# An antibody against an EFTu/EF1A C-terminal domain

The target is a protein containing a translation elongation factor EFTu/EF1A C-terminal domain, and its sequence here may cover just one domain.

Target sequence: MIGTDENRAVLHVEVIFWSGKRKIPPSLVSGKYCPHFVVTGTTEYLGVCFLDGTECTFDTPALGNAQPLYPDTIDYAPLENNAEFLIYEGASAVGKGRVLGRTVPYKVKQQRK

The binder is an antibody Fv with a heavy chain (HC) and a light chain (LC), each numbered sequentially.

Starting design: VH: QVQLVQSGAEVKKPGSSVKVSCKASGGTSSYLDLSWVRQAPGQGLEWMGWILSVIDRANYAQKFQGRVIITADESSNTAYMELNSLKSEDTAVYYCAKEPEPRGKVGDDGPQYAFDIWGQGTMVTVSS VL: DIVLTQTPLSLPVSLGDQASISCRSSQSLLDSAGNSYLHWYLQKPGQSPKLLIYKVSNRYSGVPDRFSGSGSGTDFTLKISRVEAEDLGVYFCSQMRYDFIATFGAGTKLELK

Predicted structure:
Amino acid sequence: MIGTDENRAVLHVEVIFWSGKRKIPPSLVSGKYCPHFVVTGTTEYLGVCFLDGTECTFDTPALGNAQPLYPDTIDYAPLENNAEFLIYEGASAVGKGRVLGRTVPYKVKQQRK
Amino acid sequence: QVQLVQSGAEVKKPGSSVKVSCKASGGTSSYLDLSWVRQAPGQGLEWMGWILSVIDRANYAQKFQGRVIITADESSNTAYMELNSLKSEDTAVYYCAKEPEPRGKVGDDGPQYAFDIWGQGTMVTVSS
Amino acid sequence: DIVLTQTPLSLPVSLGDQASISCRSSQSLLDSAGNSYLHWYLQKPGQSPKLLIYKVSNRYSGVPDRFSGSGSGTDFTLKISRVEAEDLGVYFCSQMRYDFIATFGAGTKLELK
Repeated sequence: MIGTDENRAVLHVEVIFWSGKRKIPPSLVSGKYCPHFVVTGTTEYLGVCFLDGTECTFDTPALGNAQPLYPDTIDYAPLENNAEFLIYEGASAVGKGRVLGRTVPYKVKQQRK
Repeated sequence: QVQLVQSGAEVKKPGSSVKVSCKASGGTSSYLDLSWVRQAPGQGLEWMGWILSVIDRANYAQKFQGRVIITADESSNTAYMELNSLKSEDTAVYYCAKEPEPRGKVGDDGPQYAFDIWGQGTMVTVSS
Repeated sequence: DIVLTQTPLSLPVSLGDQASISCRSSQSLLDSAGNSYLHWYLQKPGQSPKLLIYKVSNRYSGVPDRFSGSGSGTDFTLKISRVEAEDLGVYFCSQMRYDFIATFGAGTKLELK
């Protein structure tokens, strides 16, 4: 999927951050939270950055929108609808999530020109 | 291998602005994800801010919030750092730097979160 | 913000000496998997910094094995087993993780007596 608009799709996700792995939950709206997703049963780091989302409370579902960071070099196809993944900060899994949907950003093509 | 080439040295008066460019070449990505770091003469390195052009966002160190603007022009593969309201203490070499393209798997000991590629630096001198 | 304190700030040596540089972090850099995201750079006169060691103890490509790093959490050490002329310059420790916000120590100048 590298080089396609689908590989740039914003990922609509449900996430749970576990207590005991972080001291405070991350902010999904700061523009500074860029973890890796690792699809269940795989080992590949899929780097993303959260664009926005709901407020996180430990061990409680939150909603978020995550942008693939490396769409020209990493294949994000494994994050298909209903894919389950772990959320990694470096080598530490800090939570889990599931893909609820994908939306291809329309303006991406104009900015690439 | 990615290379970062910066614009030439600048001499500026206090109160003016400077805009340093950083052109990326030799990579496979059409996006510019990099940081700006400065170094005053005889001093250490100071992180100024970061841009993720893939999501069109920049983040700044608290010290520079309100004075620095970091942008990217993806069509020319060039990032810019503009520093406003210059003071003599802004005299420094300004670097752009980036981490490696991520190619890791869980359990790999790769150089995640380190700056392995640096521009050559741009000297900015602020004097009256 | 995380503050990195390097000691010493100046380290005069003779060629062939062992050298040791300390970096102390104001906060733990340890994750739950046991990794610390502390990196070392060497800057030679008139040059950009170059990555030397990443994640405490991993030598970057092309770095000689006389360089070694150690430590965990808040206290880190860079050692050079036998200093060569090409090793002279300023050494910086640095931290950066998934938020891509970096901080640097003040530097240690390795110089001839």

The site spans strands and loops, including the target's Val29 to Val38, Thr43 to Tyr45, Cys49 to Leu51, Gln67 to Ile74 and Tyr88 to Ser92. All structures and outcomes here come from a model: plausible predictions, unverified by experiment. Each step makes one change to the baseline, the best design so far.

## Around the target's Ala91 and Tyr45

Step 1. LC Tyr37 rests on the target's Gly90 and hydrogen-bonds to the backbone of Ala91. Would histidine in place of Tyr37 strengthen the grip?

Result: No, the predicted grip is far weaker, and the model cannot place the antibody reliably. Histidine is shorter and probably cannot reach the backbone as tyrosine's hydroxyl does. Tyr37 stays.

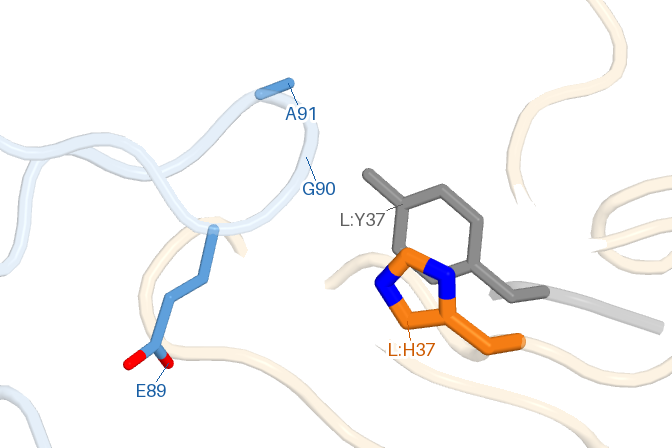
Histidine in place of LC Tyr37 beside the target's Glu89, Gly90 and Ala91, with the old side chain gray, the new one orange and the target blue. Only one of the repeated predictions is pictured each time, with dashes for its possible hydrogen bonds; the discussion ignores those that don't recur across predictions.

Step 2. HC Gly104, in CDR-H3, makes a backbone-to-backbone hydrogen bond with the target's Tyr45. With asparagine in place of Gly104, how does binding compare with the baseline?

Result: It is predicted to be much weaker, with no dependable bound arrangement. Pairing backbones may require a close approach or a bend that glycine allows and asparagine hinders. Gly104 stays.

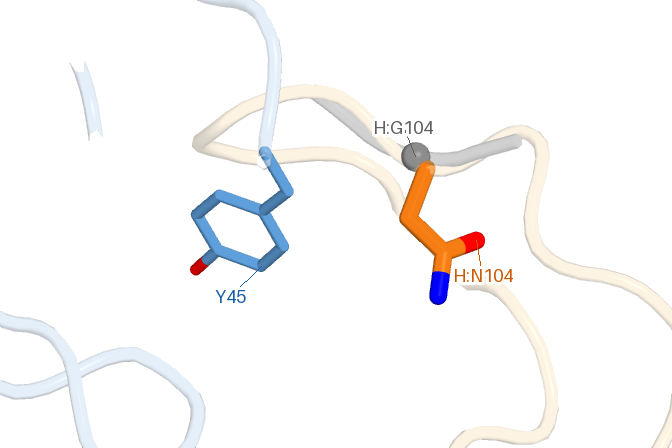
Asparagine in place of HC Gly104, beside the target's Tyr45.

## CDR-H2 and the light-chain loops

Step 3. HC Leu52 lies against the target's Cys49 and Leu69. Does phenylalanine in place of Leu52 strengthen or weaken the complex?

Result: It greatly weakens the modelled complex, leaving the antibody's position uncertain. Both side chains are hydrophobic, so shape is the likely problem: a broad, rigid ring may not fit here. Leucine is retained.

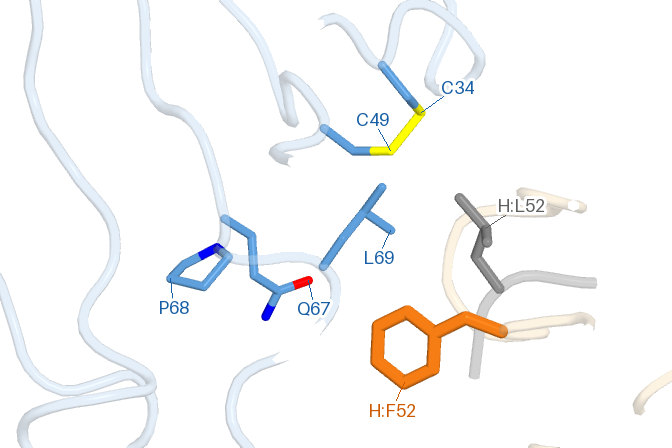
Phenylalanine in place of HC Leu52, near the target's Cys34, Cys49 and Leu69.

Step 4. LC Tyr98 hydrogen-bonds to the target's Arg22 and presses against Tyr33 and Glu89. What does glycine in place of Tyr98 do to recognition?

Result: Predicted recognition suffers badly, and no convincing complex emerges. Glycine offers neither a ring for packing nor a hydroxyl for bonding, and it may also loosen CDR-L3. The tyrosine remains.

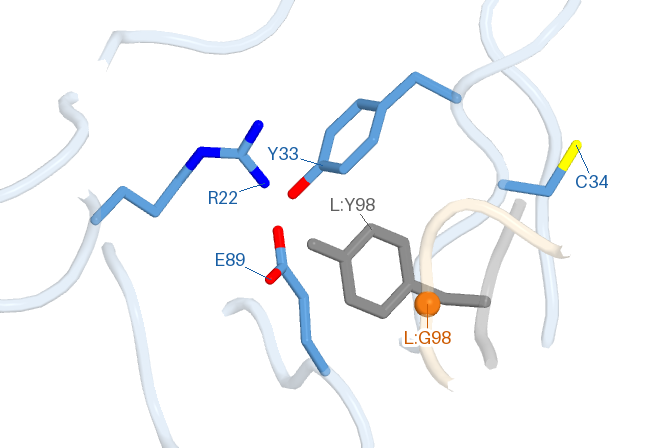
Glycine in place of LC Tyr98, with the target's Arg22, Tyr33 and Glu89.

Step 5. LC Ala33 sits against the target's Ala91 and Ser92. Any binding benefit from valine in place of Ala33?

Result: None; it is a predicted liability. Valine keeps the contact with Ala91 but loses Ser92. Elsewhere, LC Tyr98 loses its bond to the target's Arg22, and LC Phe100 leaves the target's Cys34. The branched side chain may nudge the light chain out of position, so alanine stays.

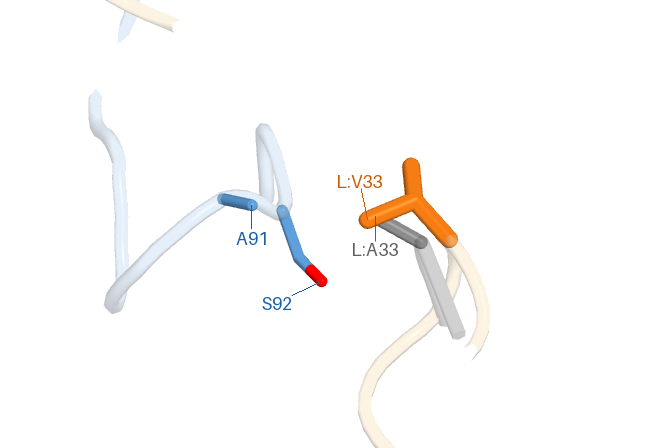
Valine in place of LC Ala33, beside the target's Ala91 and Ser92.

## Around the target's Tyr70 and Gly90

Step 6. HC Pro102 leans on the target's Tyr70. Is serine in place of Pro102 affinity-enhancing, affinity-reducing or neutral?

Result: Affinity-enhancing, by prediction. Serine keeps the Tyr70 contact, adds a backbone hydrogen bond to it and touches the target's His36. HC Val54 also reaches the target's Gln67, although HC Lys105 loses its salt bridge to Glu44. Unlike proline, serine has a backbone NH and more freedom to turn, either of which could enable the new bond. Ser102 joins the baseline.

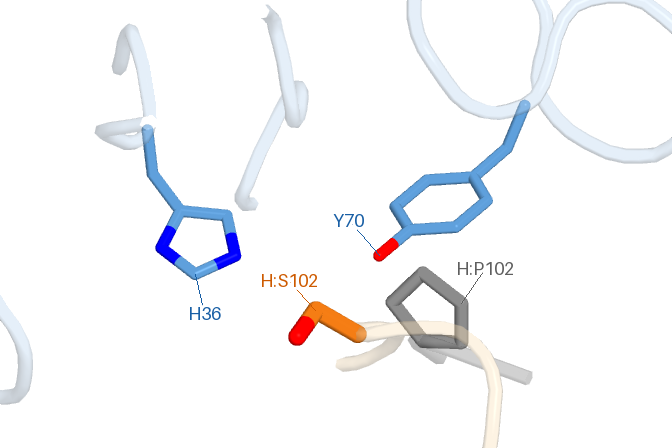
Serine in place of HC Pro102, with the target's His36 and Tyr70.

Step 7. In this baseline, LC Tyr37 only grazes the target's Glu89, Gly90 and Ala91. Would arginine in place of Tyr37 tighten the grip?

Result: No, the predicted grip weakens sharply, and the model finds no trustworthy placement. A nearby glutamate might seem to invite a positive charge, yet arginine fares poorly, as histidine does. Tyrosine's particular length and ring shape probably matter, perhaps also in supporting neighbouring loops. It stays.

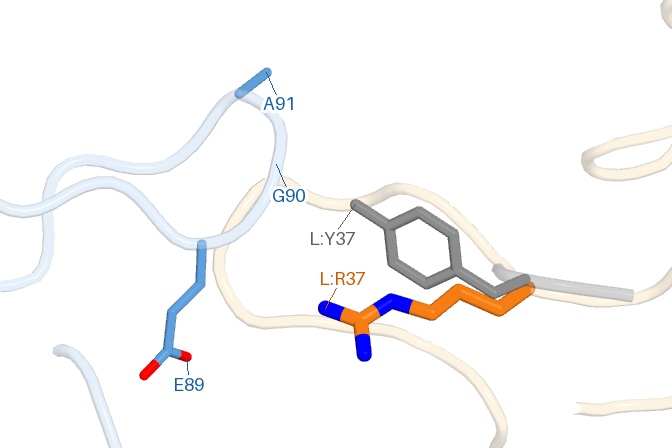
Arginine in place of LC Tyr37, laid onto the earlier design's pose near the target's Glu89, Gly90 and Ala91.

Step 8. HC Arg103 lies along the target's Ile74. With leucine in place of Arg103, how does the antibody bind relative to the baseline?

Result: More weakly, the model predicts. Leucine settles against the target's His36 and Tyr45 instead. The salt bridge from HC Lys105 to Glu44 returns, and HC Tyr31 and Leu52 gain packing, but HC Ser102 loses its backbone bond to the target's Tyr70. Redirecting this side chain may pull its neighbour out of line. Arg103 is kept.

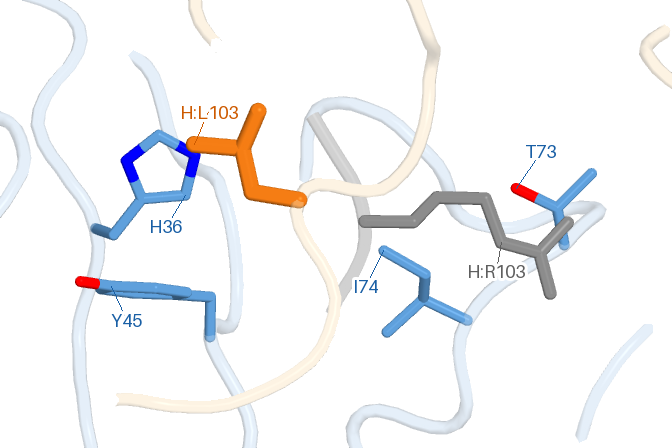
Leucine in place of HC Arg103, among the target's His36, Tyr45, Thr73 and Ile74.

## The target's Gly31 to Cys34, and Asp72

Step 9. HC Asn59 rests against the target's Lys32. Does aspartate in place of Asn59 strengthen or weaken the complex?

Result: It weakens the predicted complex. Aspartate forms no salt bridge and merely brushes the target's Gly31 and Lys32. Despite gains elsewhere, its HC neighbours Val54, Ile55 and Arg57 lose their respective contacts with the target's Leu69, Cys49 and Gly31. A neutral amide, able to donate a hydrogen bond, may seat CDR-H2 better. Asn59 stays.

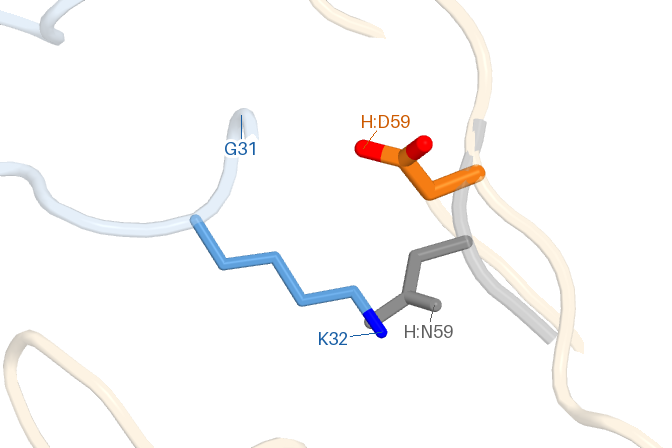
Aspartate in place of HC Asn59, near the target's Gly31 and Lys32.

Step 10. LC Phe100 touches the target's Cys34. How does tryptophan in place of Phe100 affect recognition?

Result: Recognition is expected to suffer. The larger ring still touches only Cys34. HC Leu52 gains packing on the target's Cys49 and Leu69, while HC Arg57 loses it on Leu51. The extra bulk may shift CDR-H2 without finding a new partner of its own. Phenylalanine remains.

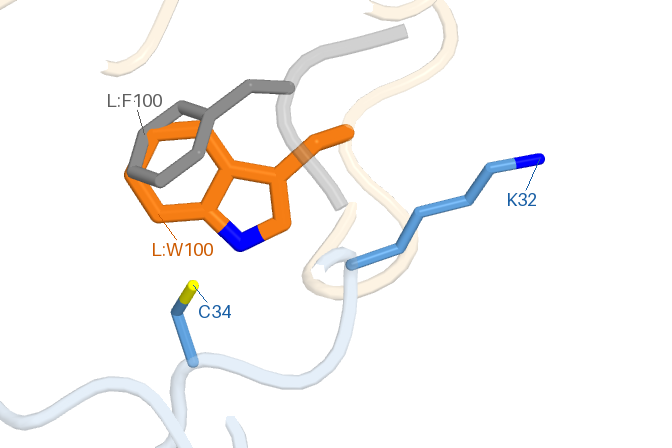
Tryptophan in place of LC Phe100, beside the target's Lys32 and Cys34.

Step 11. HC Ser29 makes only glancing contact with the target's Asp72. Is there any benefit from asparagine in place of Ser29?

Result: No, the model counts it a liability. Asparagine meets Asp72 more fully, and HC Leu52 gains packing. However, HC Arg57 loses packing on the target's Leu51, and HC Ser102 loses its bond to Tyr70. The closer local contact seems to cost a better fit elsewhere, so serine stays.

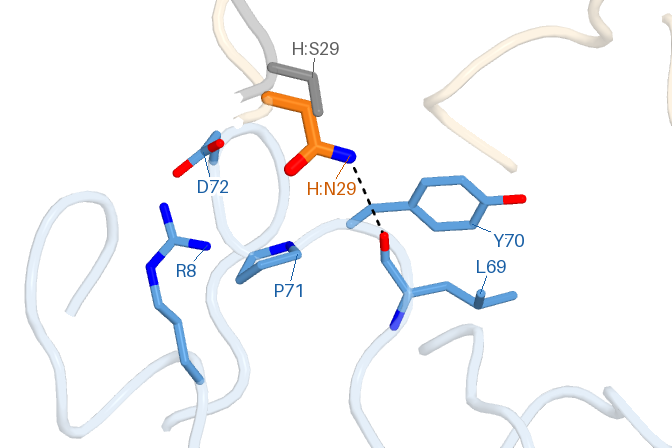
Asparagine in place of HC Ser29, near the target's Arg8 and Leu69 to Asp72.

## The base of CDR-H3, and CDR-H2

Step 12. HC Ala114 has no steady contact with the target. Is tyrosine in place of Ala114 affinity-enhancing, affinity-reducing or neutral?

Result: Affinity-enhancing in the model, although tyrosine makes no lasting target contact either. HC Pro111 now meets the target's His36 and Tyr45, and HC Tyr31 meets Asp72, while HC Val54 leaves Gln67 and HC Ser102 leaves His36. The ring may brace CDR-H3, but the contacts do not establish a cause. Tyr114 is carried forward.

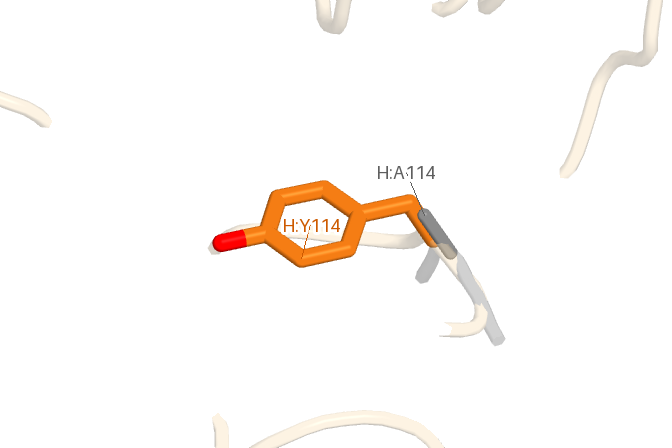
Tyrosine in place of HC Ala114, with no target residue close enough to be drawn.

Step 13. HC Leu52 now just skims the target's Cys34, Cys49 and Leu69. Would isoleucine in place of Leu52 improve the grip?

Result: No, the predicted grip weakens. Isoleucine packs against Cys49, but HC Ile55 loses that same contact, and HC Tyr31 loses both its hydrogen bond to the target's Arg8 and its packing on Asp72. As with phenylalanine, shape seems to matter: branching nearer the backbone may disturb the neighbours. Leu52 stays.

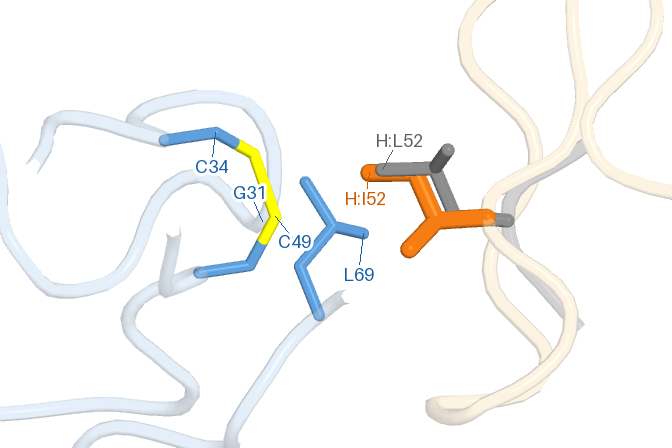
Isoleucine in place of HC Leu52, near the target's Gly31, Cys34, Cys49 and Leu69.

Step 14. HC Glu99 makes no consistent contact with the target. With arginine in place of Glu99, how does binding compare with the baseline?

Result: It is predicted to be tighter. Arginine only brushes the target's Tyr70, but HC Tyr113 gains a hydrogen bond to the backbone of the target's Gly90, while HC Lys105 loses contact with Glu44. With no new salt bridge to the target, the gain is probably indirect, perhaps through a reshaped CDR-H3. Arg99 enters the baseline.

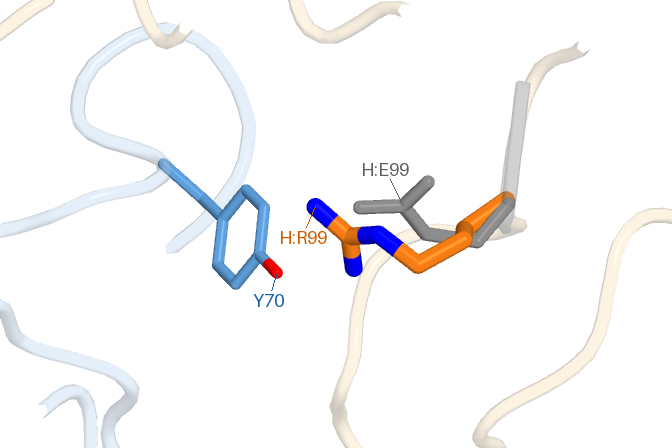
Arginine in place of HC Glu99, near the target's Tyr70.

## What the target wants

The best design carries three HC changes: Arg99, Ser102 and Tyr114. It is predicted to bind far better than the start, with a confidently modelled interface.

Final design: VH: QVQLVQSGAEVKKPGSSVKVSCKASGGTSSYLDLSWVRQAPGQGLEWMGWILSVIDRANYAQKFQGRVIITADESSNTAYMELNSLKSEDTAVYYCAKRPESRGKVGDDGPQYYFDIWGQGTMVTVSS VL: DIVLTQTPLSLPVSLGDQASISCRSSQSLLDSAGNSYLHWYLQKPGQSPKLLIYKVSNRYSGVPDRFSGSGSGTDFTLKISRVEAEDLGVYFCSQMRYDFIATFGAGTKLELK

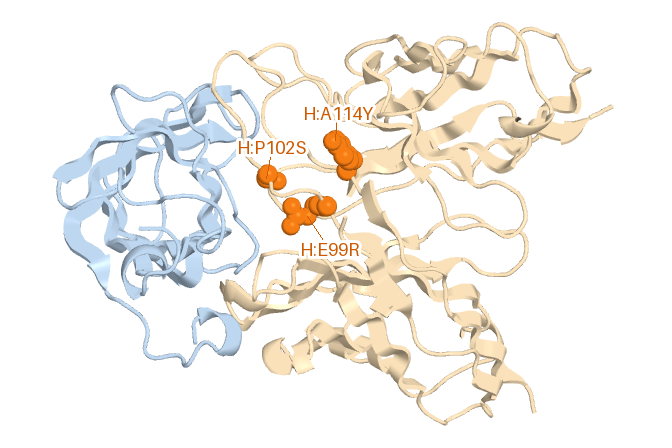
The whole final complex, with the target pale blue, the binder pale orange and the side chains that differ from the start as orange spheres.

The predictions favor a CDR-H3 that can hydrogen-bond through its backbone: HC Ser102 to the target's His36 and Tyr70, and HC Gly104 to Tyr45. Long HC Arg103 reaches the target's Ile74, and hydrophobic HC Val106, never varied, sits among Val38, Thr43, Tyr45 and Tyr88. Arginine at HC 99 and tyrosine at HC 114 appear to help indirectly.

In the other HC loops, they favor leucine at 52, neutral asparagine at 59 and small serine at 29. The untested HC Val54 and Ile55 cover the target's patch around Cys49, Leu51 and Leu69. On the LC, they favor tyrosine at 37 for the target's Ala91 backbone, tyrosine at 98 for Arg22, Tyr33 and Glu89, small alanine at 33 and phenylalanine at 100.

The predictions argue against replacing those LC tyrosines or HC Gly104, adding bulk at HC 52, LC 33 or LC 100, and adding a charge merely because its opposite lies nearby.